# A minibinder against erbin-like isoform X3

A histidine stands on a helical turn of erbin-like isoform X3 from Cylas formicarius, a polar ring beside a patch of valine, proline and leucine. Next to it runs a strand whose backbone is available for pairing. This is the site for a 71-residue minibinder.

Target, possibly one domain of the protein: MGWLSCCECKSKEEKITELDFSRCGISEVPNDVYTNSPTLEVLHLEGNKLKDLPPQLFQCIDLRYLNISDNEIRAIPPLISKLSNLQVLIFSKNVLDGVHPNLHKLNKLTMLDLTALPQ

Starting binder: GFDLDGEPYPPHKIPPDNENGFAVYYEGFPPEVQEKFDRAIREVLEETKGLSPREQFSLILKEIIKILNAQ

A model of the two together, with the target as the first chain:
Amino acid sequence: MGWLSCCECKSKEEKITELDFSRCGISEVPNDVYTNSPTLEVLHLEGNKLKDLPPQLFQCIDLRYLNISDNEIRAIPPLISKLSNLQVLIFSKNVLDGVHPNLHKLNKLTMLDLTALPQ
Amino acid sequence: GFDLDGEPYPPHKIPPDNENGFAVYYEGFPPEVQEKFDRAIREVLEETKGLSPREQFSLILKEIIKILNAQ
């Protein structure tokens, strides 16, 4: 249905806690993520053409779940530690050539998926 | 892949309790790299039997990151 479709934020509530932009063919994190950064808890960005994680993403300090798998992301940056409430991080199937050590500072992290693409 | 009990969690599930559930998934790497992850995890768990699961997971993440950055 269109209300859960990737390029559209659809909510009737005062507070937006979940956004799903999976498989939208996007190359930049949508501005809707930033306008909802005070309340966002779940973010789906998997299956896109993202090449990096912009600094503004790390304003979403209430994120519990972040899926950035199946993109073209090359690094997990130092700012990752700002997501101090993160419980699930899925960043498999990217072109990573660097993961900043700050990742280990995520004290609530319970699931990390770094599954590699074959070859 | 590992969870606290040695069983893989399905992707996209959030364990109910940080103290009792953590998982790392690393399928798709070459077998020799997966062996490095396996060995590092087992060594941390053996050396830190007195620590909480959360403390153990933080140390495991440190080792995983080192292996990833060496590839």

All structures and all gains or losses in binding are computed, with no experiment to confirm them.

At the start, binder A23, Y25 and E27 form backbone hydrogen bonds along the target from T110 to A116. The binder's second helix lays F57 against target L109, L61 and K62 against target H104, and I65 against target V99, P101 and L103. Every mutation is in the binder, and each mutant is built from, and compared with, the best design so far.

## R to K at position 54

Predicted binding is essentially unchanged, and the mutation is not kept. On the second helix, arginine hydrogen-bonds to the backbone of target N107, whereas the shorter lysine only grazes that residue. The bond appears dispensable here.

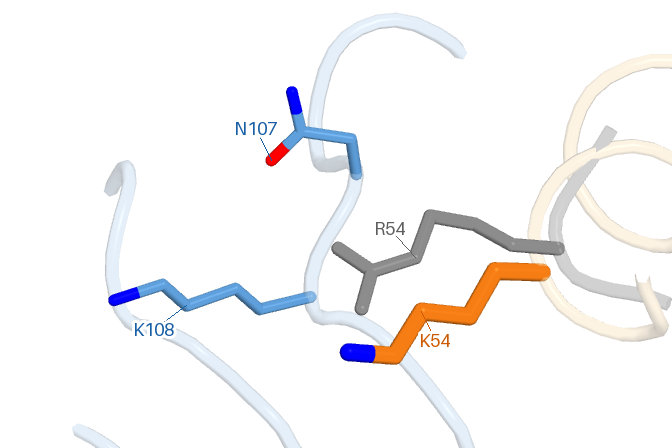
R to K at position 54 near target N107 and K108, with the old side chain gray, the new one orange and target residues blue. Dashes in these pictures mark polar contacts in a single prediction; the text counts only contacts that most of the models share.

## E to I at position 27 and I to M at position 65

This mutant underperforms severely in silico and is discarded. Binder E27, in a loop, paired through its backbone with target A116, while I65 covered the nonpolar patch. The mutant cannot be placed reliably on the target, so neither mutation can be singled out.

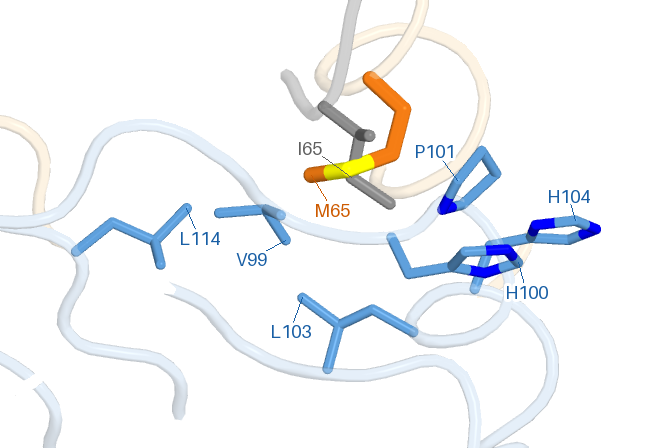
I to M at position 65, with target V99, P101, L103 and H104.

## R to Q at position 54 and L to A at position 61

The pair is computed to be unfavorable and is dropped. Glutamine loses the hydrogen bond to target N107, and alanine still meets target H104, but with only a methyl group. Since lysine lost the same bond harmlessly, reduced bulk at 61 is the likelier cause, though it is not tested alone.

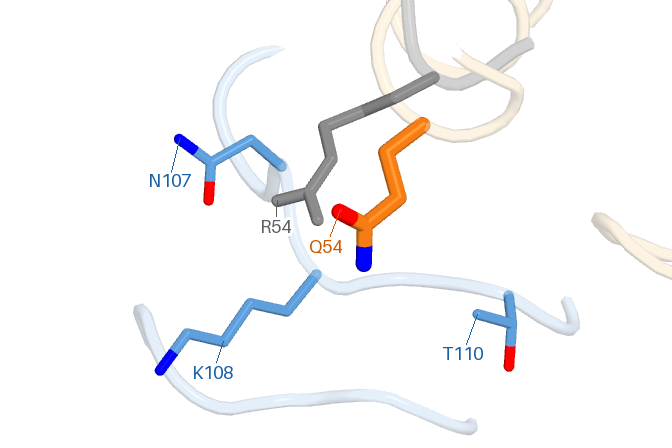
R to Q at position 54, with target N107, K108 and T110.

## K to H at position 13 and I to L at position 65

The mutant performs about equally in silico and is set aside. The binder loop gives up a marginal contact between K13 and target M111. Leucine, as large and nonpolar as isoleucine, covers the same target V99, P101 and L103.

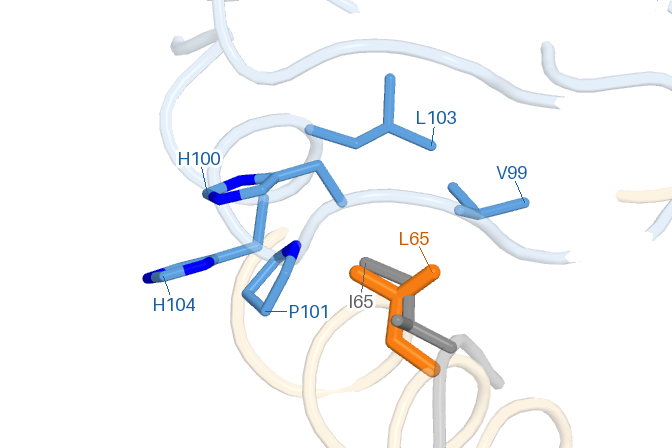
I to L at position 65, with target V99, P101 and L103.

## F to W at position 29 and I to Y at position 65

These mutations are computed to be neutral and are not retained. Loop residue F29 lay against target L114 and A116; tryptophan keeps the A116 contact and hydrogen-bonds to the L114 backbone. The binder's new tyrosine touches target V99 and P101 but misses L103. A gain and a loss may cancel.

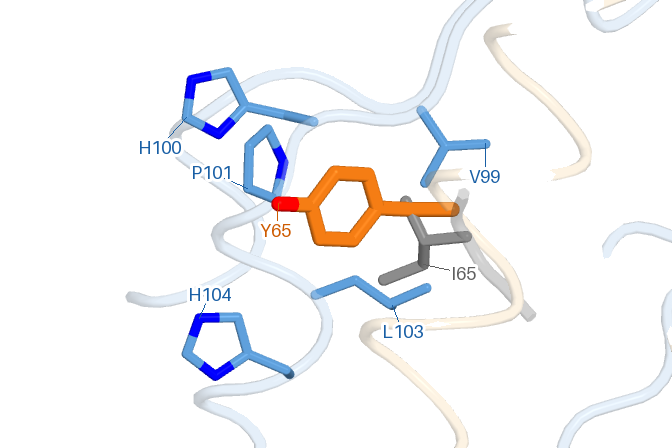
I to Y at position 65, with target V99, P101 and L103.

## F to Y at position 29 and L to I at position 61

This mutant is a better predicted binder and becomes the best design so far. Tyrosine stays against target A116 and hydrogen-bonds to the L114 backbone, which phenylalanine's side chain cannot do. Where leucine met only target H104, isoleucine also reaches L103 and L112, perhaps because its branching fits better between the target's helix and strand. Either mutation, or both, could supply the gain.

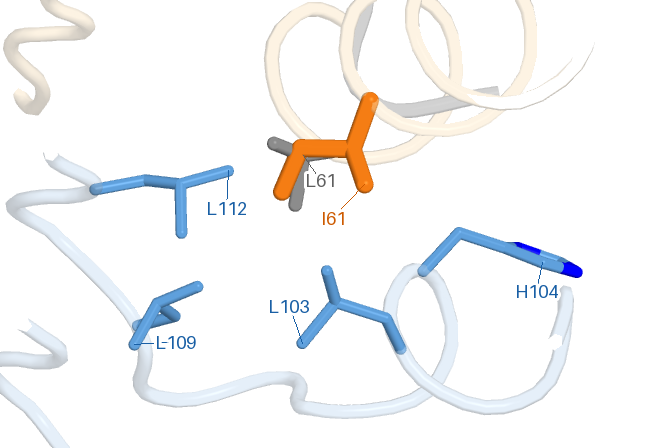
L to I at position 61, with target L103, H104 and L112.

## I to H at position 64 and L to N at position 68

Predicted binding is far poorer, and both mutations are rejected. These helix residues only brushed the target, I64 at L114 and L68 at V99 and L114, yet the mutant yields no dependable complex. Polar replacements may disturb a nonpolar face that also supports the binder's own fold.

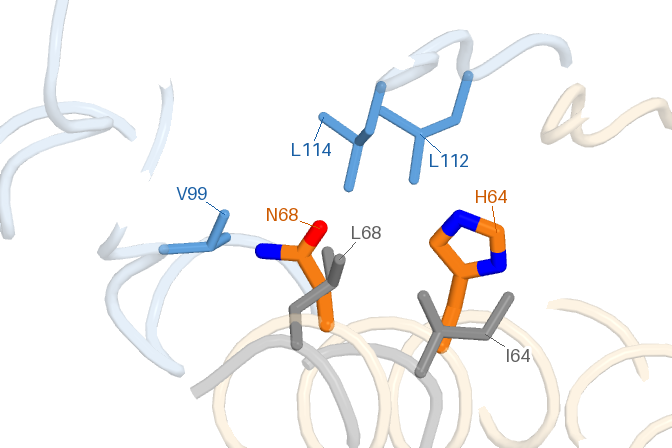
I to H at position 64 and L to N at position 68, with target V99, L112 and L114.

## E to D at position 27

The mutation is computed to make little difference and is not adopted. Aspartate preserves the hydrogen bond to target A116. That bond joins backbone to backbone, so it need not depend on side-chain length.

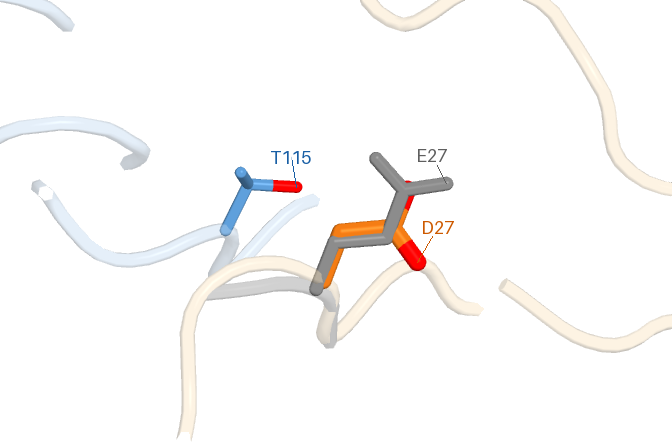
E to D at position 27, beside target T115.

## Y to N at position 26

In silico the mutant ties with the best design so far, which stays. The loop tyrosine skimmed target L114 and T115, and asparagine skims only T115. The binder resettles, bringing its R54 to the backbone of target K108 and L109 without evident benefit.

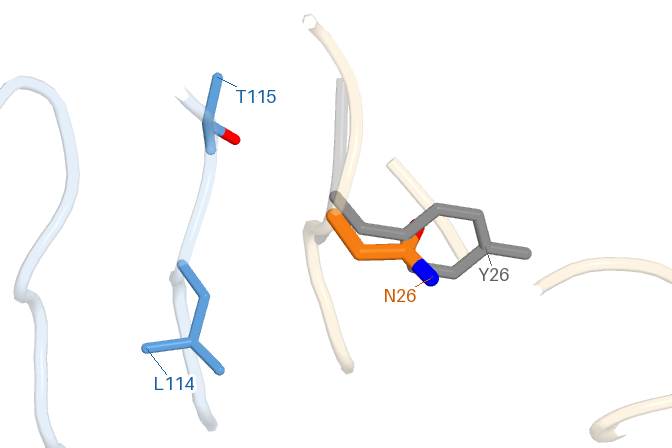
Y to N at position 26, with target L114 and T115.

## K to Q at position 62 and I to M at position 65

The result is a poorer predicted binder and is not kept. Glutamine rests against target H104 as lysine did, and methionine adds H104 to isoleucine's contacts, so the contacts do not explain the decline. Both mutants carrying M65 fare badly, but each has a second mutation.

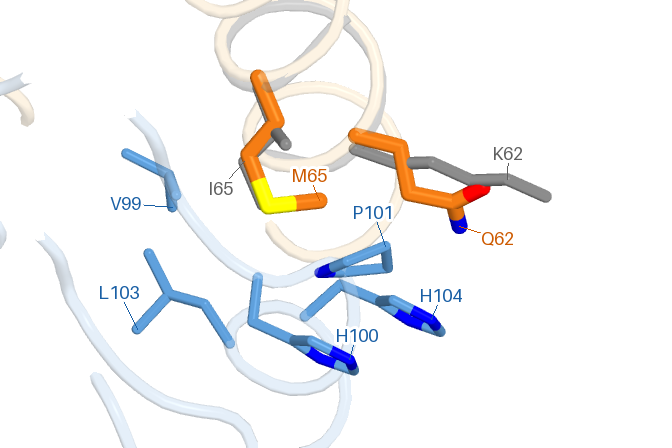
K to Q at position 62 and I to M at position 65, with target V99, P101, L103 and H104.

## F to V at position 22 and I to L at position 65

This pair leaves predicted binding level and is passed over. On the binder's pairing strand, valine touches target T110 as phenylalanine did, suggesting that no ring is needed. Leucine again reproduces isoleucine's contacts.

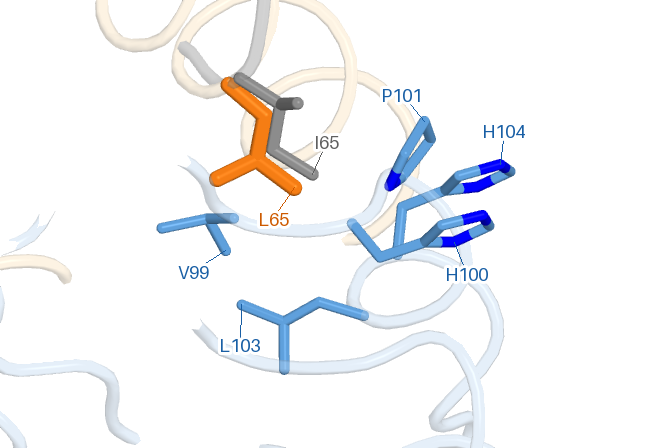
I to L at position 65, with target V99, P101 and L103.

## L to R at position 68 and N to G at position 69

The combination is computed to be strongly unfavorable and is abandoned. Binder L68 lay near target V99 and L114, and N69 hydrogen-bonded to the V99 backbone. No trustworthy arrangement emerges for the mutant. Arginine brings charge to a nonpolar face, while glycine removes the bonding side chain and can loosen a helix; either could be responsible.

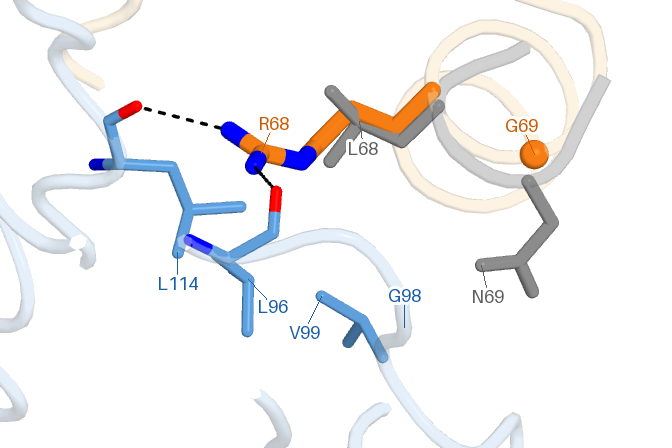
L to R at position 68 and N to G at position 69, with target L96, G98, V99 and L114.

## S to K at position 58

The mutant is neither a better nor a poorer predicted binder, so serine stays. That helix residue hydrogen-bonds to the backbone of target H104. Lysine bonds to target N107 instead as the binder repositions, apparently an even trade.

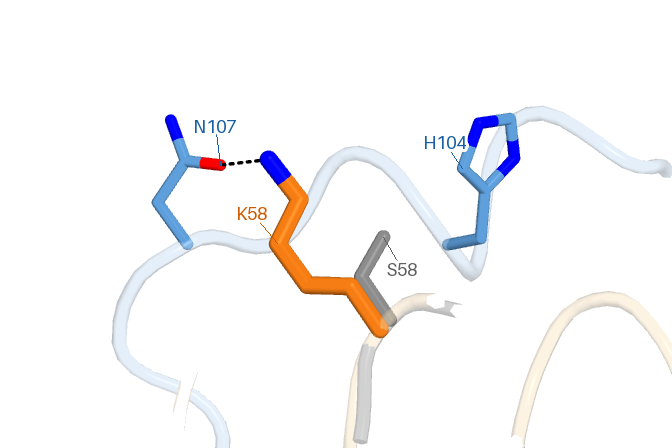
S to K at position 58, with target H104 and N107.

## E to P at position 7

This mutant outperforms the best design so far in silico and replaces it. Neither residue holds a consistent target contact from this loop position. Elsewhere, binder I14 now meets target V42, and binder R54 engages target K108. Proline restricts the backbone, so it may act indirectly by shaping the loop.

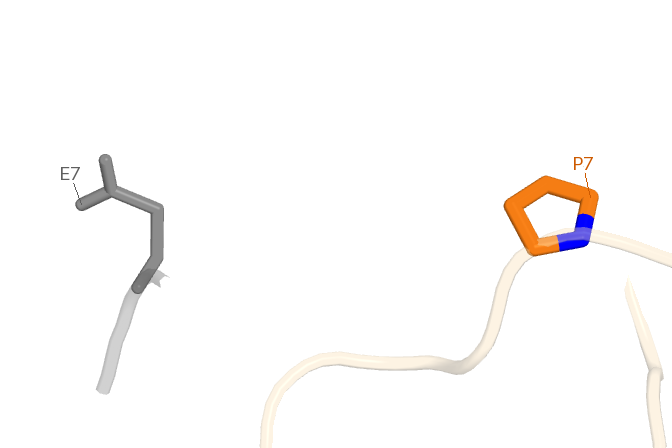
E to P at position 7, with the old binder laid onto the new pose.

## Q to R at position 34 and S to K at position 58

No clear change in binding is predicted, and neither mutation is kept. Position 34, on the first helix, stays clear of the target. Lysine again exchanges the bond to target H104 for one to N107, while the binder moves and its I14 leaves target V42.

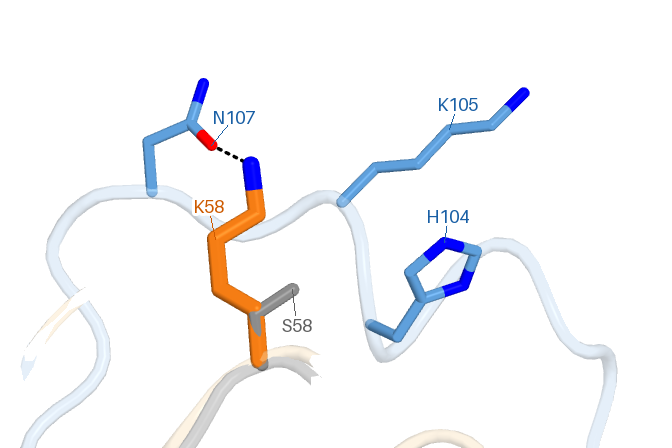
S to K at position 58, with target H104, K105 and N107.

## P to L at position 10 and L to I at position 68

The mutant holds even in silico and is not taken forward. Loop position 10 has no stable target contact with either residue. Isoleucine sits more firmly against target L114 than leucine did, but the binder shifts and its I14 loses target V42. Keeping position 68 nonpolar appears tolerable.

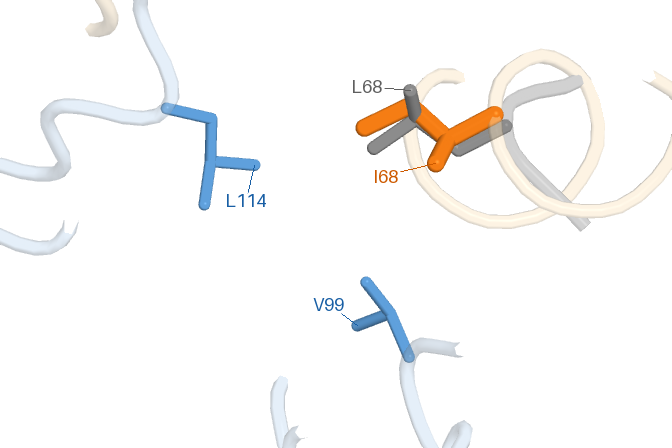
L to I at position 68, with target V99 and L114.

## R to S at position 54 and I to F at position 65

This is a much poorer predicted binder and is discarded. Arginine had bonded to the target backbone at N107, K108 and L109; serine keeps only N107. Phenylalanine trades target P101 for L114, and the displaced binder loses the contact of its I14 with target V42. Tyrosine was tolerated at 65 in an earlier mutant, so aromatic bulk alone is an insufficient explanation.

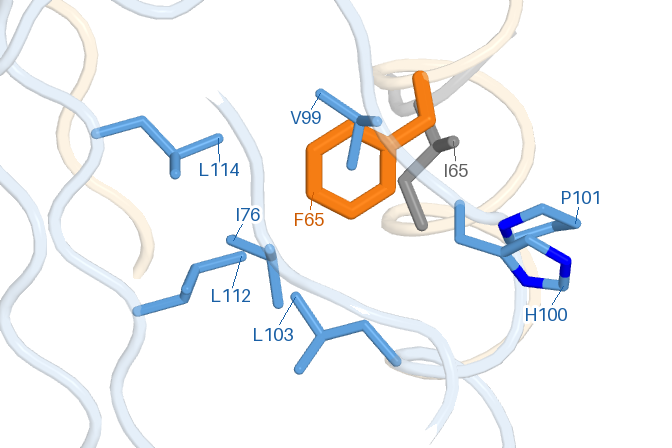
I to F at position 65, with target V99, P101, L103 and L114.

## H to Q at position 12 and S to P at position 58

The pair is computed to be favorable and is carried forward. Loop position 12 gives up its backbone hydrogen bond to target Y65. Proline loses serine's bond to target H104 and only grazes H104 and N107, while binder R54 lets go of target N107 and K108. In exchange, binder P7 settles against target T110 and M111, and binder Y9 hydrogen-bonds to target D113. A better-seated loop may outweigh the losses, though neither mutation is isolated.

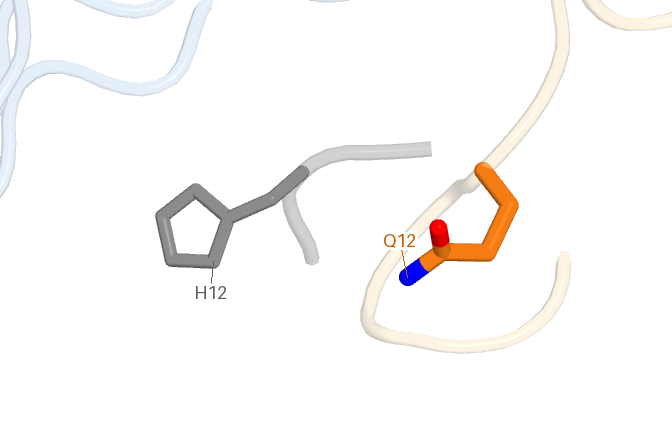
H to Q at position 12, with the old binder laid onto the new pose.

## The final design

This last mutant is the best overall, a far better predicted binder than the start, with a confidently modelled interface. It carries P7, Q12, Y29, P58 and I61.

Final binder: GFDLDGPPYPPQKIPPDNENGFAVYYEGYPPEVQEKFDRAIREVLEETKGLSPREQFPLIIKEIIKILNAQ

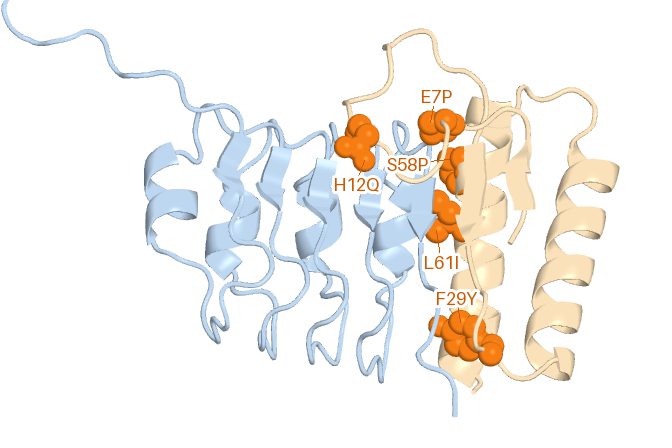
The final complex, with the target pale blue, the binder pale orange and the mutated side chains as orange spheres.

## What this target wants

The predictions favor backbone pairing of binder positions 23, 25 and 27 with the target from T110 to A116. Beside it, binder Y25 lies over target M111 and D113, and Y29 offers a ring to target A116 and a hydrogen bond to the L114 backbone.

The binder helix does best with a nonpolar face: F57 against target L109 and T110, I61 against L103, H104 and L112, and isoleucine or leucine at 65 against V99, P101 and L103. At its margins, binder K62 flanks target H104 and N69 bonds to the target V99 backbone. The side-chain hydrogen bonds from binder positions 54 and 58 appear expendable.

The binder's early loop is favored with proline at 7. In the final model, its Y9 bonds to target D113, P11, I14 and P15 cover the surface around target V42, Y65 and V88, and D17 forms a salt bridge with target R64.

The predictions argue against polar or charged residues at binder positions 64 and 68, alanine at 61, methionine at 65 and glycine at 69, though each warning comes from paired mutations.